# A minibinder against a Klebsiella pneumoniae LysR family transcriptional regulator

The starting design was an 86-residue minibinder that laid its third helix along a leucine-rich surface of the target, a LysR family transcriptional regulator from Klebsiella pneumoniae.

Target sequence: MRPVLDFNALKIFIAVVERDSFVGASKALEMPTSNVSRCISQLEDKLNLQLIERSTRHMKLTQAGHLLYTRAKPLLGST

Starting design: PSEAERLDRAVRRLARSRSYDFAGVIRRLRRLERRARRARDRARAAGRPRLGERFALIKLYAQLIILLWKRAERRGKPPPEAPEDQ

Modelled complex:
Amino acid sequence: MRPVLDFNALKIFIAVVERDSFVGASKALEMPTSNVSRCISQLEDKLNLQLIERSTRHMKLTQAGHLLYTRAKPLLGST
Amino acid sequence: PSEAERLDRAVRRLARSRSYDFAGVIRRLRRLERRARRARDRARAAGRPRLGERFALIKLYAQLIILLWKRAERRGKPPPEAPEDQ
């Protein structure tokens, strides 16, 4: 059984947050932008929580997105 | 099944619960969060950092599901069903 949270998904999410853009994360991760977007959507579906608001011209974190970012960031730093 | 698998399953089960006992579900999630934290600390003390990482992620998962259930409590309904990732 695979865990709901894994480091690959978290790495992608954190890159999107820190670059403040899906395109910026795409470049940093060397992944197509559509793949970055799909990974985030799949993570949101697994959690049943929206992490990133996409309804504006700039990206905005939800409450769940902020919690995930602040708590996951140190975990990747220690790995 | 390993302790990590048991804890992850327990959080998943509560995430999909149809209970209207919101406080009870949140209380059980907080207990799972504490168990995961203690298991992480034991794994780290035993020199098993990758196992510690697995428990740290389960703790974080429980924290996110607590947010889900706090929102459900405000609405007076259990969370909507999430797609299963099997």
């Amino acid at each position: 059984m695979r865990p709901v949270l894994d480091f690959n998904a978290l790495k992608i999410f954190i890159a999107v947050v820190e670059r403040d853009s899906f395109v910026g994360a795409s470049k940093a991760l060397e992944m197509p932008t559509s793949n970055v977007s799909r990974c985030i959507s799949q993570l949101e579906d697994k959690l049943n929580l929206q992490l990133i608001e996409r309804s504006t011209r700039h990206m905005k974190l939800t409450q769940a997105g902020h919690l995930l970012y602040t708590r996951a960031k140190p975990l990747l730093g220690s790995t | 099944p390993s302790e990590a698998e048991r804890l992850d399953r327990a959080v998943r089960r509560l995430a999909r619960s149809r209970s209207y006992d919101f406080a009870g579900v949140i209380r059980r999630l907080r207990r799972l969060e504490r168990r995961a934290r203690r298991a992480r600390d034991r794994a780290r003390a035993a020199g098993r950092p990758r196992l510690g990482e697995r428990f740290a992620l389960i703790k974080l998962y429980a924290q996110l599901i607590i947010l889900l259930w706090k929102r459900a409590e405000r609405r007076g309904k259990p969370p909507p069903e999430a797609p299963e990732d099997q």

Binder Leu57, Leu60, Tyr61, Leu64, Leu67 and Leu68 formed a hydrophobic stripe running from target Phe7 and Leu5 across to Leu47 and Leu49. The binder's first helix met the target's N-terminus, and its tail passed target Asn48. All complexes here were modelled, so the structures and binding outcomes are predictions rather than measurements. Each round was compared with the reference, the best design up to that point.

## The tail, the stripe and the first helix

Round 1 made the swap Q86N, which I'd call neutral for predicted binding. Neither amide at the binder's last position held a steady contact with the target, and the reference stayed.

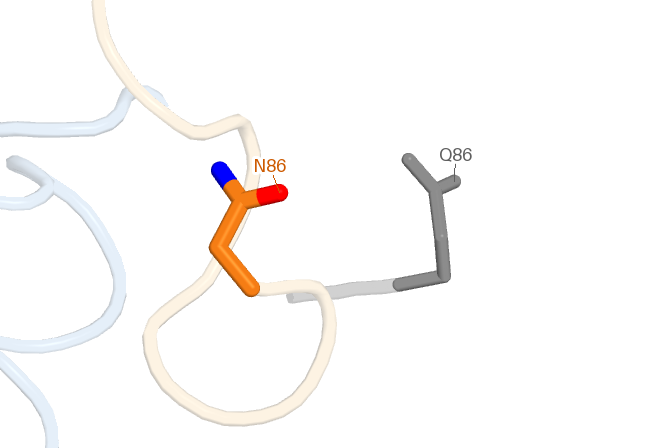
Q86N, with the old binder laid onto the new pose and no target residue close enough to draw; close-ups show old side chains gray, new ones orange and target residues blue. Each close-up shows one of several predicted models, with close polar atoms joined by dashes; some don't hold up in repeat predictions, and the text doesn't count them.

Round 2 combined L57F and L68I, and the variant was predicted to bind far less tightly. Binder Leu57 had rested on target Leu5, Asp6 and Phe7, and binder Leu68 on target Leu49. No reliable pose emerged, so neither the larger ring nor the altered branching could be blamed individually.

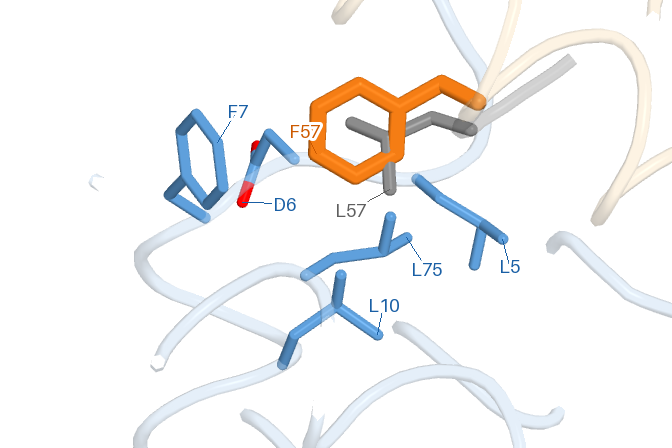
L57F beside target Leu5, Asp6, Phe7, Leu10 and Leu75.

Round 3 tried D8Y, which probably bound more strongly, going by the model. Binder Asp8 had only grazed the target's N-terminus, whereas Tyr8 lay against target Met1, Pro3 and Val4 and hydrogen-bonded to the Arg2 backbone, which binder Arg12 released. An aromatic ring plausibly suited this largely nonpolar stretch better than a short carboxylate. This became the reference.

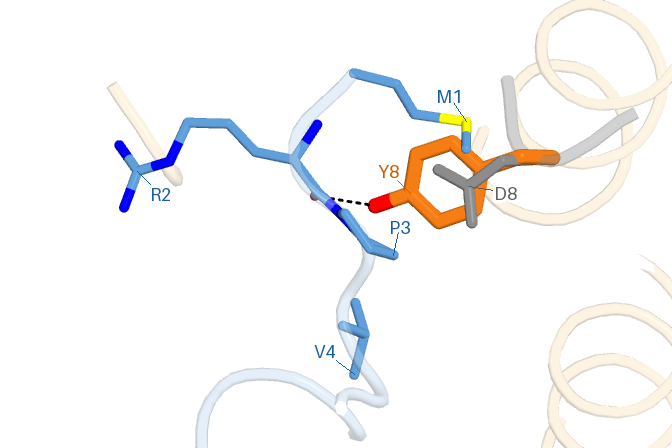
D8Y beside target Met1, Arg2, Pro3 and Val4.

Round 4 made the swap I65L, which I'd rate as neutral in the prediction. Binder Ile65 had just brushed target Leu47 and leucine made no lasting contact, suggesting a peripheral position. The reference stayed.

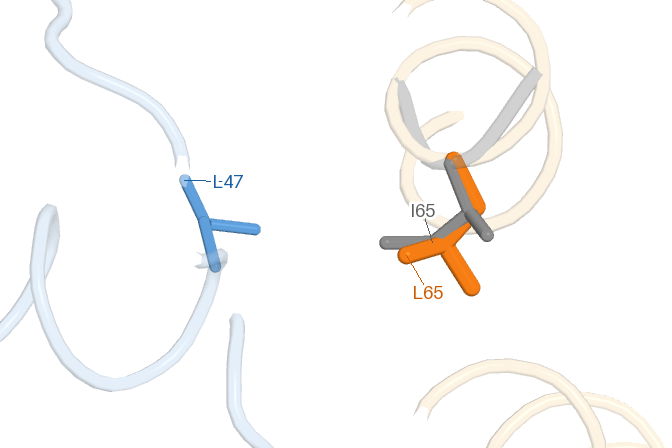
I65L beside target Leu47.

## The middle of the third helix and its surroundings

Round 5 paired Y8F with L64M, and the computed binding was far weaker. Without its hydroxyl, binder Phe8 kept only target Val4 and lost the backbone hydrogen bond. Binder Met64 gave up target Leu5 and Leu47, and the pose shifted, bringing binder Arg12 to the backbone of target Asp45 and Lys46. Either swap could have loosened the original seating.

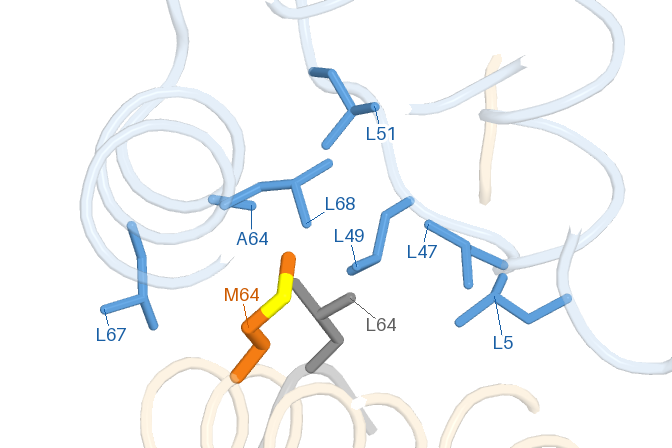
L64M among target Leu5, Leu47, Leu49, Leu51, Ala64, Leu67 and Leu68.

Round 6 introduced A56Q and P79S, a variant expected to bind much less strongly. Binder Gln56 still met target Leu75, while Ser79 lost proline's faint touch on target Asn48. The pose again shifted, separating binder Tyr8, Leu60 and Tyr61 from target Met1, Leu5 and Val4, respectively. A longer polar side chain against leucine or a looser tail might have been responsible.

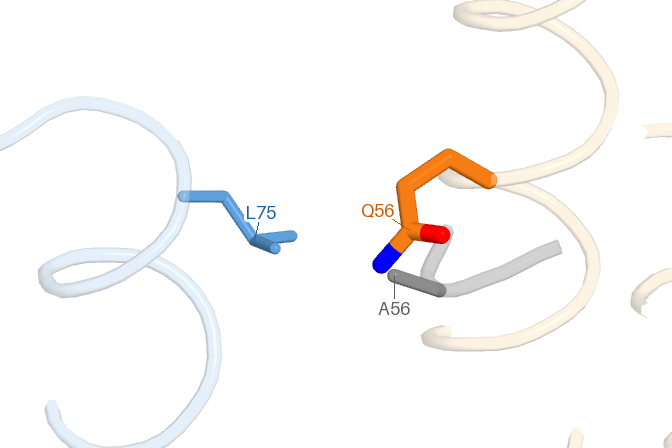
A56Q beside target Leu75.

Round 7 combined L64D and I65N, which I'd call a heavy loser for predicted binding. No dependable pose was found. Binder Leu64 had been surrounded by target Leu5, Leu47, Leu49, Ala64, Leu67 and Leu68, while binder Ile65 was marginal. Burying a carboxylate there seemed the likelier problem, though the swaps were not separated.

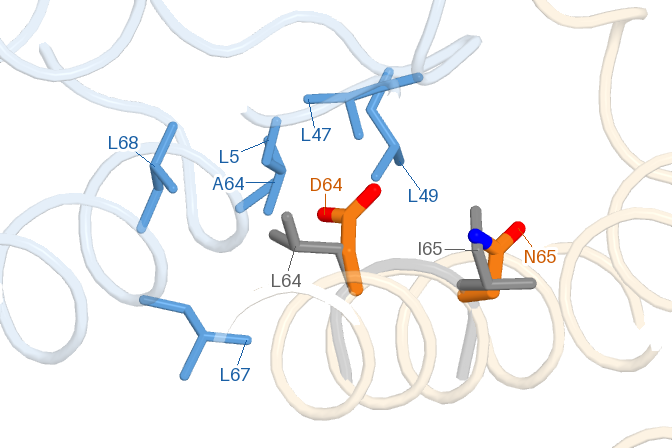
L64D and I65N, laid onto the earlier design's pose, with target Leu5, Leu47, Leu49, Ala64, Leu67 and Leu68.

Round 8 tried I65V, and by the model this variant may well have bound as tightly as the reference, which stayed. Valine dropped the light contact with target Leu47, again suggesting that it mattered little.

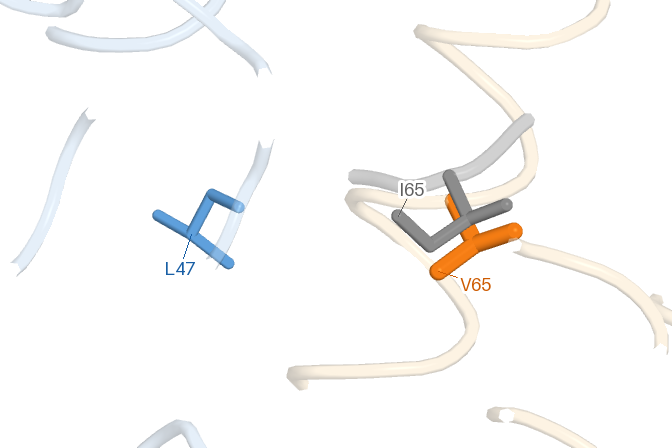
I65V beside target Leu47.

## The edges of the interface

Round 9 made the swap E81W, and predicted binding fell sharply. Binder Glu81 had only skimmed target Asn48, and tryptophan found no steady partner. The backbone hydrogen bond from binder Pro80 to target Asn48 disappeared, so the bulky ring may have disturbed the tail, although the contacts hardly explained so large a drop.

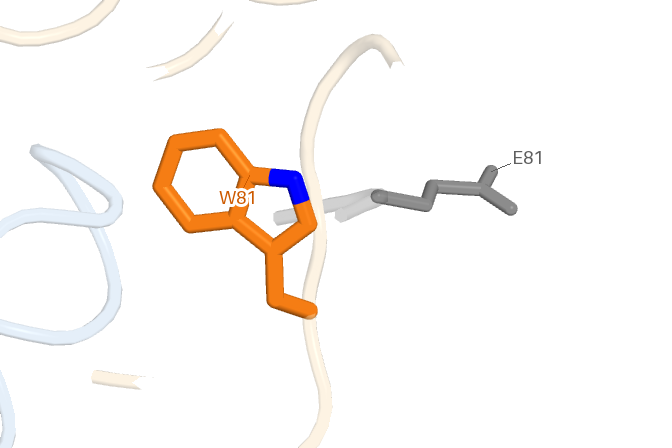
E81W, with the old binder laid onto the new pose and no target residue near enough to draw.

Round 10 paired E53R with I65A, which I'd call a winner for predicted binding. Binder Glu53 had leaned on target Phe7; Arg53 instead lay on target Leu75, joined by binder Leu57. Binder Ala65 made no steady contact. Arginine's long aliphatic stem may have suited the leucine, but neither swap was tested alone. Both entered the new reference.

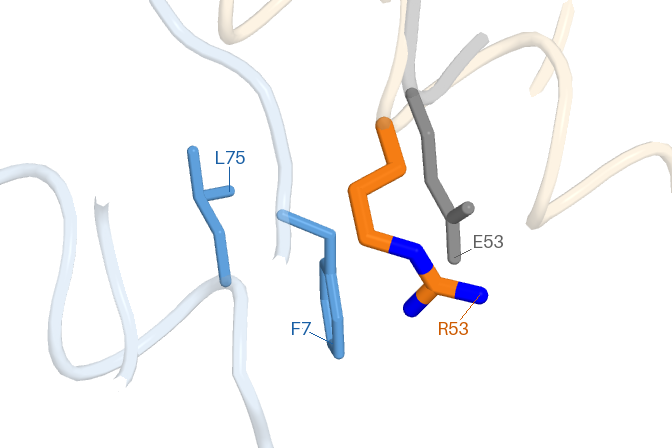
E53R with target Phe7 and Leu75.

Round 11 combined R71F and A82R, and the variant was modelled to bind about as tightly as the reference. Both positions had been marginal. Binder Phe71 now packed against target Leu49, and binder Arg82 contacted target Asn48 and formed a salt bridge and backbone hydrogen bond with target Asp45, which binder Pro83 left. Exposed contacts like these may barely repay the water they displace. Neither swap was kept.

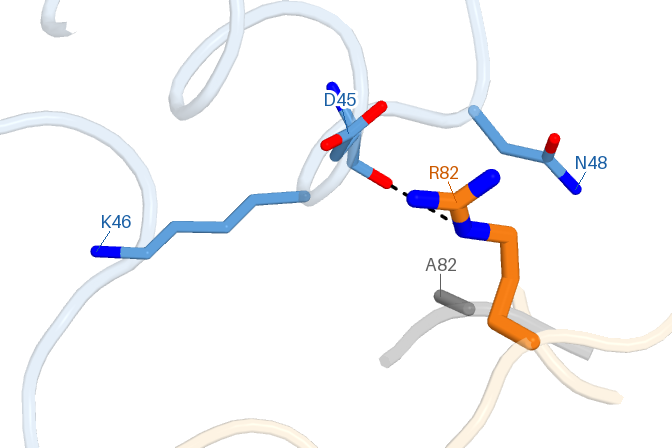
A82R beside target Asp45, Lys46 and Asn48.

Round 12 tried Q63N, which probably left binding unchanged, according to the prediction. Binder Gln63 had hydrogen-bonded to target Arg71 in the starting design but by now only brushed it and target Leu67. The shorter asparagine grazed just the leucine, apparently losing little, and the reference stayed.

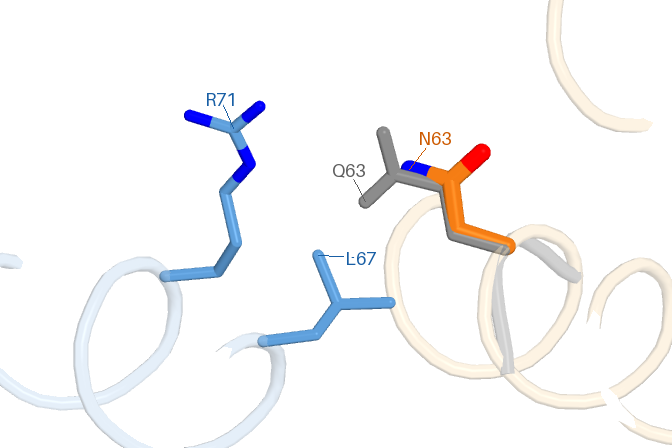
Q63N beside target Leu67 and Arg71.

## The hydrophobic face of the third helix

Round 13 made the swaps L64F and L68I, which I'd judge a large loss for modelled binding. Binder Phe64 exchanged target Leu5 for target Leu68, binder Ile68 lost target Asn48, and binder Leu67 left target Gln63 and Ala64. The ring may have wedged the helix away, but L68I also featured in round 2 and remained a suspect.

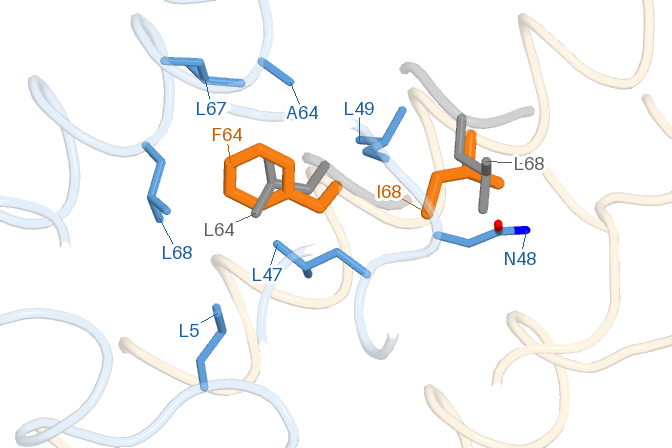
L64F and L68I among target Leu5, Leu47, Asn48, Leu49, Ala64, Leu67 and Leu68.

Round 14 paired R53D with A56W, and the variant was expected to bind far less tightly. Binder Asp53 sat on target Phe7 instead of Leu75, while binder Trp56 kept alanine's contact with target Leu75. Binder Leu60 lost target Ala72, and binder Leu64 lost target Leu5. Crowding at position 56 would fit round 6 too, though the acid could have contributed.

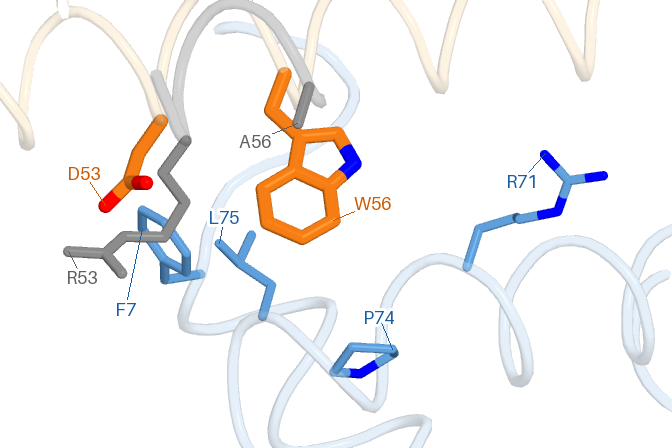
A56W and R53D with target Phe7, Arg71, Pro74 and Leu75.

Round 15 introduced Y61W and A82L, and computed binding was much weaker, with no trustworthy pose. Binder Tyr61 had bridged target Val4 and Leu47, whereas binder Ala82 only skirted target Asp45, Lys46 and Asn48. Since position 82 had accommodated arginine, an oversized ring at 61 was the more plausible, but unproven, cause.

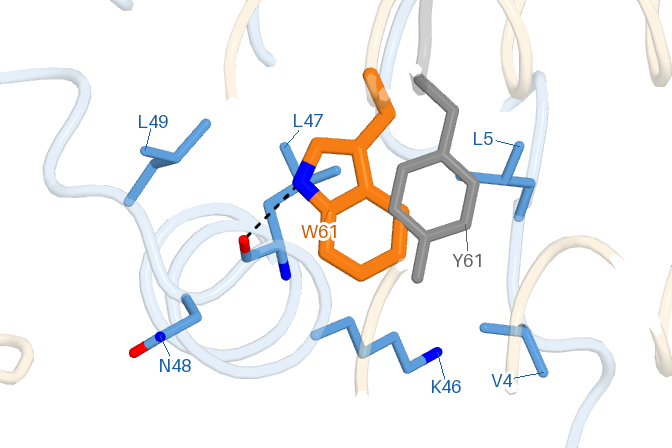
Y61W among target Val4, Leu5, Lys46, Leu47, Asn48 and Leu49.

Round 16 combined L67W and D85E, which I'd call a substantial loser in the prediction. Binder Trp67 added target Leu49 and Leu67 to leucine's contacts with target Gln63 and Ala64, but binder Leu64 lost target Leu5 and Ala64. Binder Glu85 lost aspartate's slight touch on target Met1. The ring may have gained surface by unseating its neighbour.

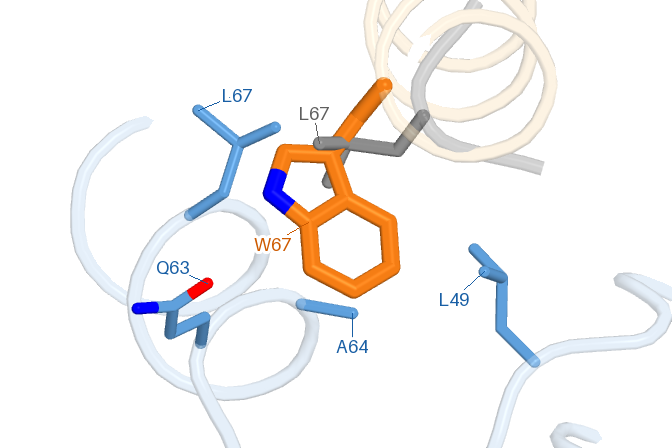
L67W beside target Leu49, Gln63, Ala64 and Leu67.

## The binder's loops

Round 17 tried Y20R, and this variant may well have matched the reference in predicted binding. Neither side chain at this binder loop position engaged the target steadily, and the reference stayed.

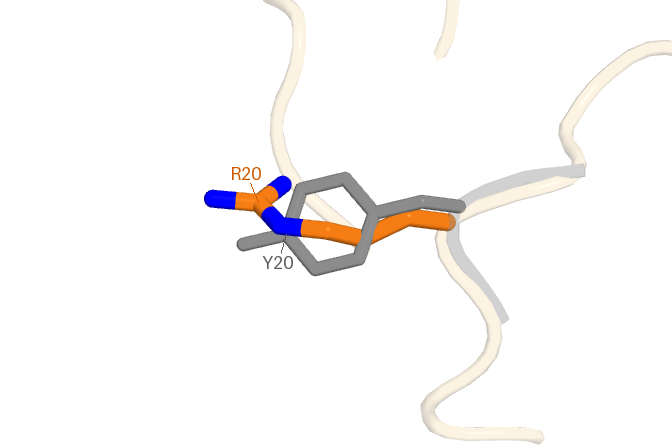
Y20R, with no target residue within drawing range.

Round 18 paired P79T with P80L, and the variant probably bound less strongly, as modelled. Binder Thr79 lost a faint contact with target Asn48, while Leu80 preserved the backbone hydrogen bond to it. Binder Pro83 left target Asp45. Removing the prolines may have made the tail costlier to hold in place.

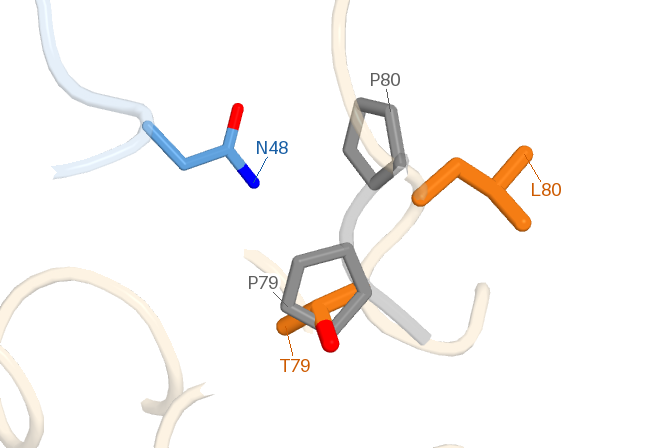
P80L and P79T beside target Asn48.

## What this target wants

The best design came from round 10 and carried D8Y, E53R and I65A. It was predicted to bind far better than the start, with a confidently modelled interface.

Final design: PSEAERLYRAVRRLARSRSYDFAGVIRRLRRLERRARRARDRARAAGRPRLGRRFALIKLYAQLAILLWKRAERRGKPPPEAPEDQ

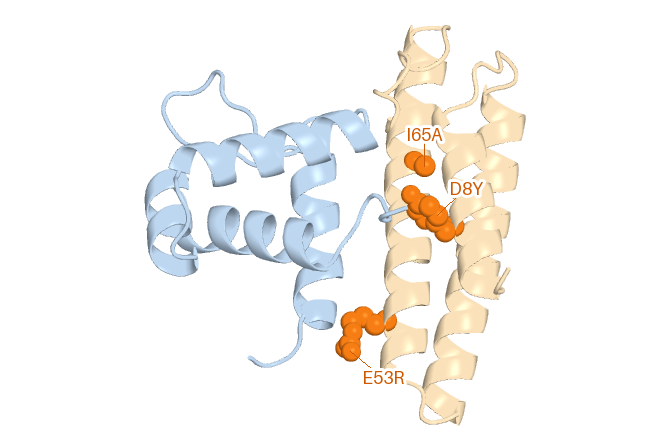
The final complex, with the target pale blue, the binder pale orange and side chains that differ from the start as orange spheres.

The predictions favored a helix with closely fitting hydrophobic side chains. Binder Leu60 and Leu64 covered the central patch around target Leu5, Leu47, Leu49 and Ala72, flanked by binder Tyr61, Leu67 and Leu68. At one end, the binder's small Ala56, Leu57 and long Arg53 gathered on target Leu75. The clearest single gain was binder Tyr8, which in the final model packed on target Pro3 and hydrogen-bonded to the Val4 backbone. A proline-rich tail, with the Pro80 backbone bonded to target Asn48, was also favored.

The predictions argued against larger aromatics along the stripe, anything but leucine at binder position 64, long side chains at 56, isoleucine at 68 and loss of the tail prolines, although all this evidence came from paired swaps. Tryptophan at 81 was disfavored on its own. Binder positions 20, 63, 65 and 86 tolerated the single swaps tried, and extra contacts at the rim brought no predicted gain in round 11. Binder Lys59 remained near the like charge of target Arg71 and was never varied.